# Mutating an antibody Fv against a Flavobacteriaceae PD(D/E)XK endonuclease domain-containing protein

Target sequence: MNESQLGAWGEHLVIAELLQRGFCVNVPVVDVSGYDVLITTETSTHWRLQIKTCRQPAQKQHTIGYRFNARSKRGSDFYILCCLFHRSFYIIPTCDMPVAVTLSGDGSGNSKLEKYFQAFHLLSNESSNKVQDAGIKVHAP

Starting Fv, numbered sequentially along each chain: VH: EVQLVESGGGLVQPGGSLRLSCAASGFTFRNSFMVWVRQAPGKGLEWVAFIILIIGVAYYADTMKGRFTISRDNSKNTLYLQMNSLRAEDTAVYYCTREKKGPDYYDVWGQGTLVTVSS VL: DIQMTQSPSSLSASVGDRVTITCSASSSILAVYWYQQKPGKSPKPWIYRTSKLASGVPSRFSGSGSGTDFTLTISSLQPEDFATYYCQHQDGPLSTFGQGTKVEIK

Folding the sequences together gives this model.
């Protein structure tokens, strides 16, 4: 596959995963917004998702992994990084997305962004400024 | 249980057309990745086509491009292969199968349907 | 496209023998998949991502390899292992099978 086909394949894998997880997925008719897909959560929050795809891990000097580059951080709420060989994903808030990152594809790598491996819960959990460890103050009326 | 059942095979003359069907049950078909694989008598497996989404995003082996069309009807849980401009070398058993999420191998196969192209 | 060539095309072996089947890719690839097919039956997944056994596959089977050369090994051949084995390469949705290796029990 060429790079255009590779990108399209990655987008389709992400869409399939989001649909399987129960999200409403919208794809813009024109590519002018700085994101690839829009999802709606069960609580009616809208997330703009930028999708980046890497075919397979590669050796670069002392690291092996999937290389991703982010040219622009405008217009999206999350990056979804698709590791095609592993068929796995990282869900990274745009504010935490660096210009470039190398990731293992299985959560075992050395980058602190490995914590975002398969982190689809971030897309569902928009209102959880979280339960503090020692005391839950959230009450259901 | 997960099940795939092919139908629509038969004898057809060169240049003719045939539509194969694959009835699916036991899984959420609409989000599944579906595949056609064929096997000529006494020969090996040959990948034909792949379809990944509700909206019918499809990929084909180069030798089938322009002649074969993979499609799906999610309301009927059915996969299709429309075969046009058939040739003798298209004679094969046609299997439908699905790609298993996670390990990505083709985990469930139908029993196949035979297509014979001869004059 | 990547071509997959299996060797041997067929073999005969006795129960208890160690059997090795090879699969060579026309250029370097990361992994292969293996399928077992018995006469008159549909293929079954056997080994995925080179070395991982599919569900229900006996532990006497193993897979290995890297680059262009990959193997499927049966440590102690059993009567139920009579089948044809196919290797496969995947490039996203695209797939290529080897021509198959037929294993016959003496």
């Amino acid at each position: 596959m060429n790079e255009s086909q590779l990108g399209a394949w990655g987008e389709h894998l992400v869409i399939a995963e989001l649909l399987q997880r129960g999200f409403c997925v919208n794809v813009p008719v024109v590519d002018v917004s700085g994101y690839d897909v829009l999802i709606t959560t069960e609580t009616s929050t809208h997330w703009r998702l930028q999708i980046k795809t890497c075919r397979q891990p590669a050796q670069k000097q002392h690291t092996i992994g999937y290389r991703f580059n982010a040219r622009s951080k405008r217009g999206s709420d999350f990056y979804i990084l698709c590791c095609l060989f592993h068929r796995s994903f990282y869900i990274i808030p745009t504010c935490d997305m660096p210009v470039a990152v190398t990731l293992s594809g299985d959560g075992s790598g050395n980058s602190k962004l490995e914590k975002y491996f398969q982190a689809f819960h971030l897309l569902s959990n928009e209102s959880s400024n979280k339960v503090q460890d020692a005391g839950i103050k959230v009450h259901a009326p | 249980e997960v099940q795939l059942v092919e139908s629509g095979g038969g004898l057809v003359q060169p240049g003719g057309s045939l539509r194969l069907s694959c009835a699916a049950s036991g899984f959420t078909f609409r989000n599944s990745f579906m595949v056609w694989v064929r096997q000529a008598p006494g020969k090996g497996l040959e990948w034909v086509a792949f379809i990944i989404l509700i909206i019918g995003v499809a990929y084909y082996a180069d030798t089938m491009k322009g002649r074969f069309t993979i499609s799906r009807d999610n309301s009927k849980n059915t996969l299709y292969l429309q075969m046009n401009s058939l040739r003798a070398e298209d004679t094969a058993v046609y299997y439908c199968t699905r790609e298993k999420k996670g390990p990505d191998y083709y985990d469930v196969w139908g029993q196949g349907t035979l297509v014979t192209v001869s004059s | 496209d990547i071509q997959m060539t299996q060797s041997p095309s067929s073999l005969s072996a006795s129960v208890g023998d160690r059997v090795t089947i090879t699969c060579s890719a026309s250029s370097s690839i990361l992994a292969v998949y293996w399928y077992q097919q018995k006469p008159g039956k549909s293929p079954k997944p056997w080994i995925y991502r080179t070395s991982k056994l599919a569900s229900g596959v006996p532990s006497r089977f193993s897979g290995s390899g890297s680059g262009t050369d990959f193997t499927l090994t049966i440590s102690s051949l059993q009567p139920e292992d009579f089948a044809t084995y196919y290797c496969q390469h995947q490039d996203g949705p695209l797939s290529t099978f080897g021509q198959g290796t037929k294993v016959e029990i003496k």

All structures and binding effects here are computed estimates that only experiments could confirm.

## Design 1: heavy-chain I52T

Predicted engagement of the target by the heavy-chain I52T variant wanes. In CDR-H2, I52 lies against W9 and H12 on a target helix, and threonine reaches the same residues. The loss may come from offering their rings a smaller, more polar surface. The starting Fv remains the running best.

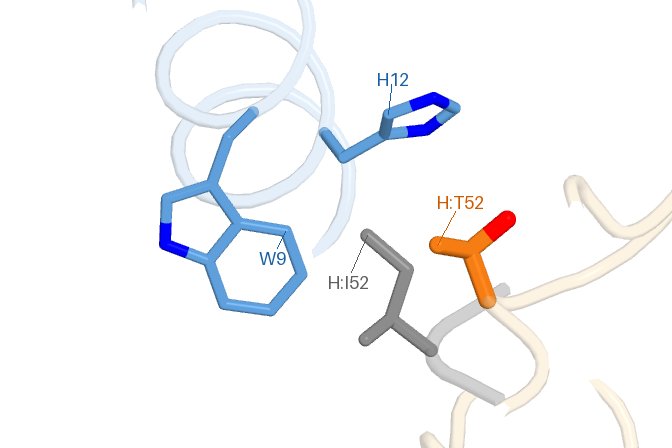
Heavy-chain I52T beside target W9 and H12, with the old side chain gray, the new one orange and target residues blue. Here and below, any dashes link polar atoms that lie close in one sampled model; the discussion ignores those that don't recur across predictions.

## Design 2: heavy-chain V57F and light-chain I29V

Should heavy-chain V57F and light-chain I29V be made together, recognition of the target is expected to improve. V57 in CDR-H2 meets only target H12, whereas phenylalanine also reaches I15, one helical turn along. Light-chain position 29 in CDR-L1 makes no lasting target contact with either side chain.

Broader nonpolar coverage of the helix is a plausible explanation, but the pairing prevents crediting either mutation alone. Both carry forward in the new running best.

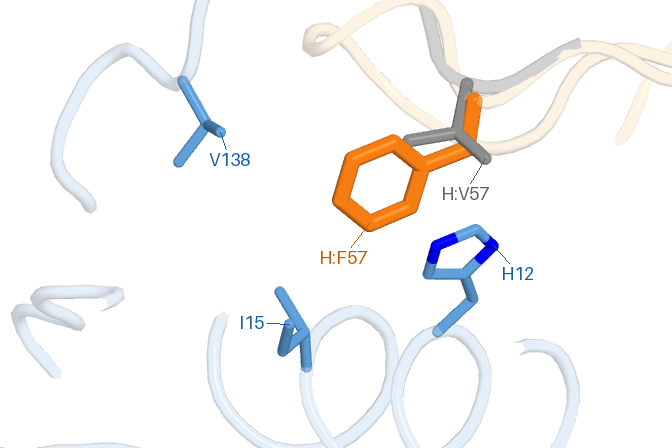
Heavy-chain V57F near target H12 and I15, with the old binder laid onto the new pose.

## Design 3: light-chain P93V

With light-chain P93V, the binder is predicted to underperform the running best by a wide margin. Valine touches target M1 and W9, just as this CDR-L3 proline does, but the pose shifts. Heavy-chain L53 loses contact with target Q20, and heavy-chain D104 loses its salt bridge to target R87.

Proline restricts the backbone, so it may hold the loop in a shape that seats the whole Fv. P93 stays.

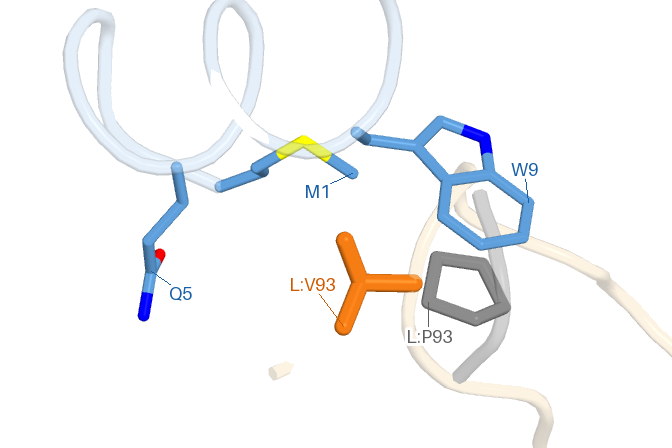
Light-chain P93V with target M1, Q5 and W9.

## Design 4: heavy-chain N31Q

Under heavy-chain N31Q, the modelled interaction is essentially undisturbed. Both residues rest against target Q20 from CDR-H1 and form a backbone hydrogen bond with it. Lengthening the amide side chain appears to add nothing to this arrangement, and the running best keeps N31.

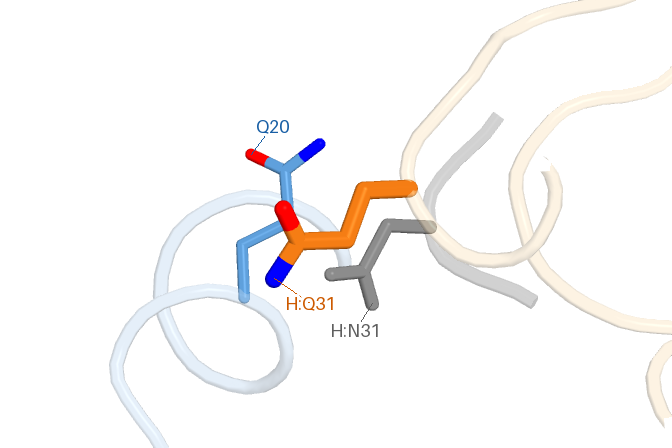
Heavy-chain N31Q next to target Q20.

## Design 5: heavy-chain L53N

Computed engagement by the heavy-chain L53N variant persists at about the same level. The CDR-H2 leucine covers target A16, L19 and Q20, while asparagine replaces that packing with a hydrogen bond to Q20.

Other contacts rearrange. Heavy-chain I52 moves from target W9 to A16, heavy-chain I54 reaches target L19, and light-chain R49 meets target F85. Meanwhile, heavy-chain F33 leaves A16 and heavy-chain N31 loses its backbone hydrogen bond to Q20. The gains and losses seem to cancel, and L53 stays.

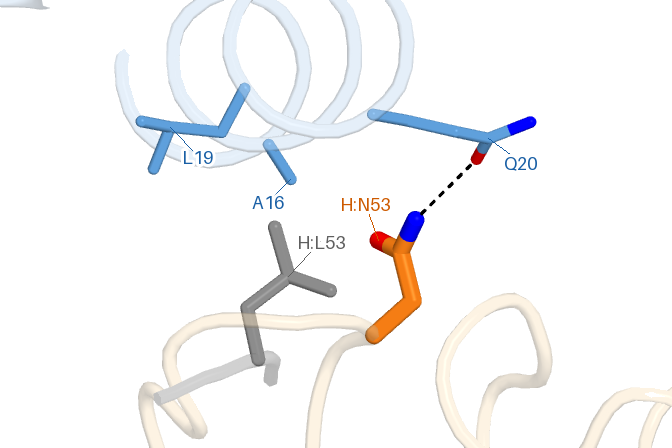
Heavy-chain L53N with target A16, L19 and Q20.

## Design 6: heavy-chain F33Y and light-chain G92L

If heavy-chain F33Y and light-chain G92L are combined, predicted recognition deteriorates sharply. F33 in CDR-H1 sits against target L13 and A16, but tyrosine keeps only L13. G92 in CDR-L3 merely grazes target M1, W9 and R87, whereas leucine presses against W9, L84 and R87. Elsewhere, heavy-chain L53 parts from target Q20, and heavy-chain D104 no longer lies against R87.

The added hydroxyl may suit a nonpolar patch poorly, or leucine may crowd a space that glycine leaves open. The two effects cannot be separated, and neither mutation is kept.

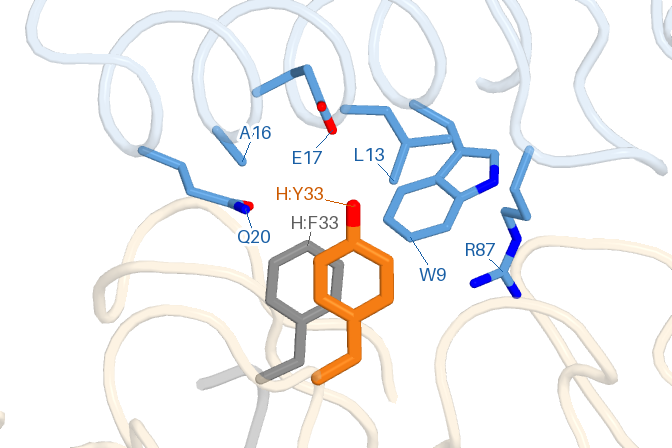
Heavy-chain F33Y among target W9, L13, A16, E17, Q20 and R87.

## Design 7: heavy-chain F50Y and light-chain P93I

Carrying heavy-chain F50Y and light-chain P93I, the binder falls far short of the running best in the prediction. F50 in CDR-H2 rests on target W9, while tyrosine gives up that contact and hydrogen-bonds to target R87. Isoleucine at light-chain 93 retains W9 but loses target M1. The backbone of light-chain G92 also gains a hydrogen bond to R87, as heavy-chain D104 loses both its packing and its salt bridge there.

The new hydrogen bonds evidently do not compensate. The result fits the earlier cost of replacing P93, though F50Y may contribute too. Both mutations are dropped.

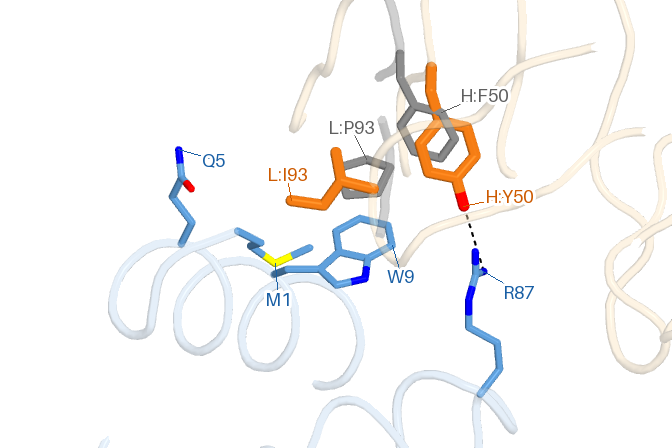
Light-chain P93I and heavy-chain F50Y with target M1, Q5, W9 and R87.

## Design 8: heavy-chain D104L

Due to heavy-chain D104L, the predicted interaction is reinforced. The CDR-H3 aspartate lies against R87, on a target strand, and forms a salt bridge with it. Leucine keeps the packing without the charge pair.

Arginine offers a nonpolar stem and a flat face for leucine to cover, and heavy-chain E99 still supplies a counter-charge. A second acid may therefore cost more to strip of water than it returns. This also suggests that losing the D104 salt bridge does not by itself explain the earlier declines. D104L joins the running best.

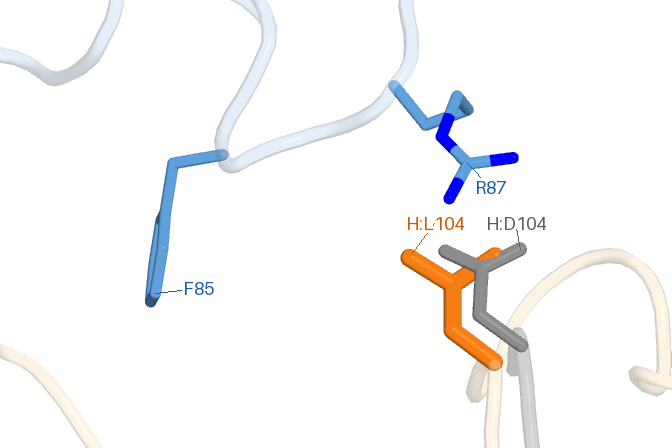
Heavy-chain D104L beside target F85 and R87.

## Design 9: light-chain R49L

Engagement by the light-chain R49L variant is predicted to remain much as it is. The CDR-L2 arginine only brushes F85 and H86 in a target loop, while leucine settles against F85. That pairing is chemically reasonable, but the contacts do not explain why it brings no gain. R49 stays.

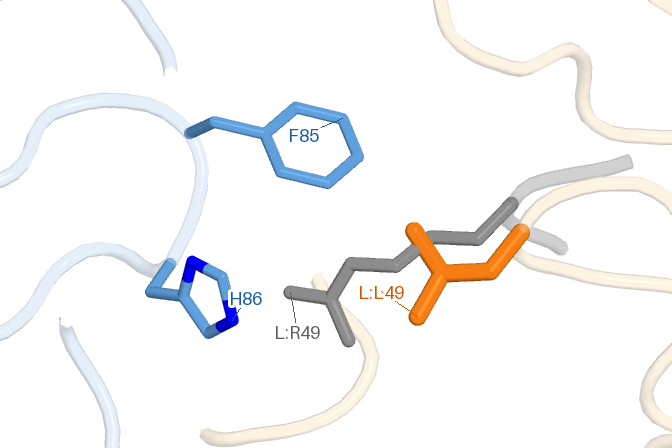
Light-chain R49L near target F85 and H86.

## Design 10: heavy-chain I54A and K100R

Should heavy-chain I54A and K100R both be made, modelled recognition continues largely unaltered. Neither position 54 in CDR-H2 nor position 100 in CDR-H3 holds a persistent target contact before or after mutation. This probably explains why trimming one side chain and exchanging the basic group of the other matters little. The running best is unchanged.

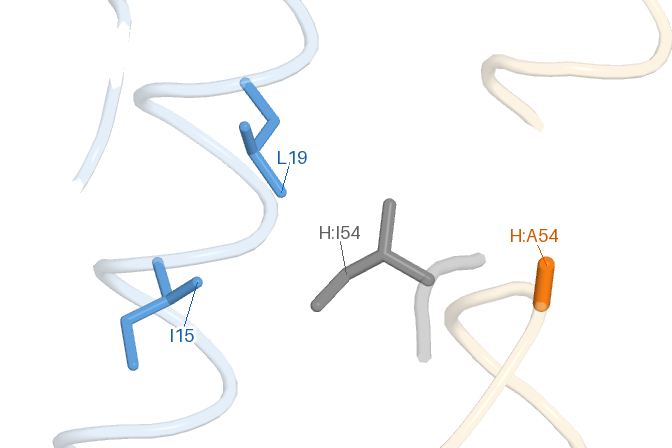
Heavy-chain I54A with target I15 and L19.

## Design 11: heavy-chain L53T

With heavy-chain L53T, the binder is expected to perform like the running best. In the current pose, L53 touches only target A16. Threonine preserves that contact, and light-chain R49 gains one with target F85. Together with L53N, this suggests that position 53 tolerates smaller polar residues without benefiting from them. L53 is retained.

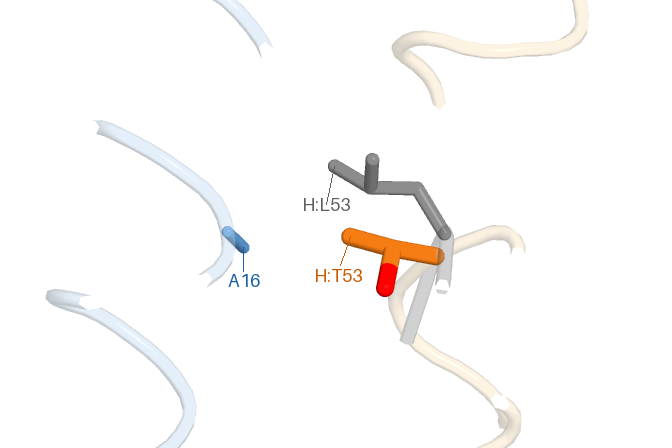
Heavy-chain L53T next to target A16.

## Design 12: light-chain Q90Y

Following light-chain Q90Y, the computed interaction is about as strong as before. Q90 in CDR-L3 has no regular partner on the target, whereas tyrosine reaches far enough to hydrogen-bond to target R87. However, light-chain D91 and L94 both let go of target M1, and the hydrogen bond from D91 to its backbone disappears. One anchor seems to be traded for another, so Q90 stays.

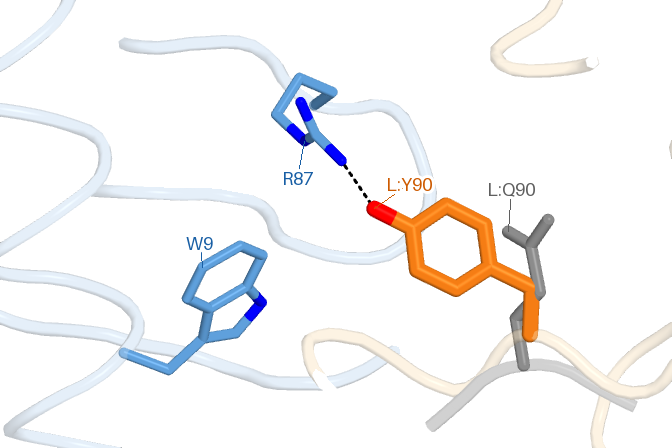
Light-chain Q90Y with target W9 and R87.

## Design 13: heavy-chain F57L and light-chain L94Y

Predicted engagement by the variant with heavy-chain F57L and light-chain L94Y holds roughly steady. Leucine at heavy-chain 57 keeps target H12 but no longer reaches I15. At light-chain 94 in CDR-L3, tyrosine touches target M1 as leucine does.

The I15 contact may be dispensable, or the tyrosine may offset its loss. Neither mutation carries forward.

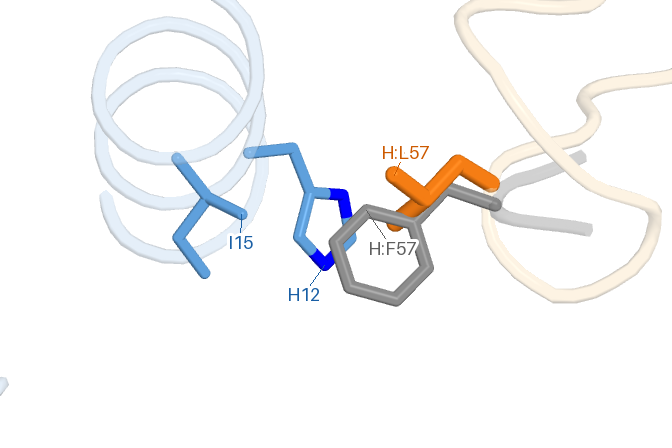
Heavy-chain F57L beside target H12 and I15.

## Design 14: heavy-chain K100R

If heavy-chain K100R is made alone, recognition is expected to stay about level. Both lysine and arginine keep the positive charge, and neither forms a stable target contact from this CDR-H3 position. The result agrees with the earlier pairing with I54A, and K100 remains.

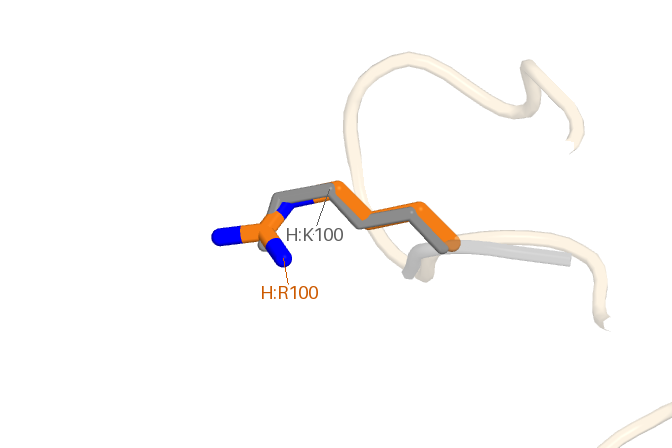
Heavy-chain K100R, with no target residue close enough to be drawn.

## The final design

The best overall is design 8, which carries heavy-chain V57F and D104L with light-chain I29V. It is predicted to bind better than the starting Fv, and its interface is modelled with confidence.

Final sequence: VH: EVQLVESGGGLVQPGGSLRLSCAASGFTFRNSFMVWVRQAPGKGLEWVAFIILIIGFAYYADTMKGRFTISRDNSKNTLYLQMNSLRAEDTAVYYCTREKKGPLYYDVWGQGTLVTVSS VL: DIQMTQSPSSLSASVGDRVTITCSASSSVLAVYWYQQKPGKSPKPWIYRTSKLASGVPSRFSGSGSGTDFTLTISSLQPEDFATYYCQHQDGPLSTFGQGTKVEIK

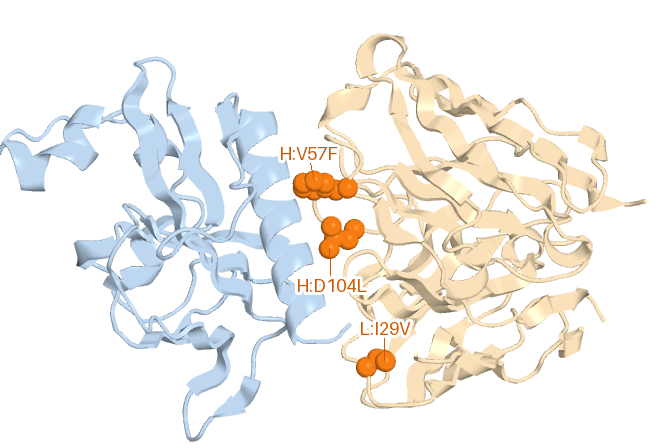
The whole final complex, with the target pale blue, the binder pale orange and side chains that differ from the start as orange spheres.

## What this target wants from a binder

The predictions favor nonpolar and aromatic side chains along the target helix. Heavy-chain F50, I52 and Y59 surround target W9, while heavy-chain F33 covers target L13 and A16. Target H12 meets heavy-chain I52, F57 and Y59, the last through a hydrogen bond. Phenylalanine at heavy-chain 57 is favored, although the evidence comes from paired mutations and leucine may also serve.

At target R87, the predictions favor an acid alongside a nonpolar partner, heavy-chain E99 and L104. The best model also retains salt bridges from heavy-chain K101 to target E17 and from light-chain D91 to target R55, though neither is tested by mutation. Light-chain L30 and A31 cover target F85, and light-chain D91, P93 and L94 hold target M1. Proline at light-chain 93 appears especially important.

The models argue against replacing that proline with a branched aliphatic residue or putting threonine at heavy-chain 52. They also disfavor tyrosine at heavy-chain 33 or 50 and leucine at light-chain 92, at least in the combinations tried. The mutations tried at heavy-chain 31, 53, 54 and 100 and light-chain 49, 90 and 94 make little predicted difference. No design that adds a hydrogen bond at a mutated side chain comes out ahead, and each gives up existing contacts, so the predictions favor preserving the packing already in place.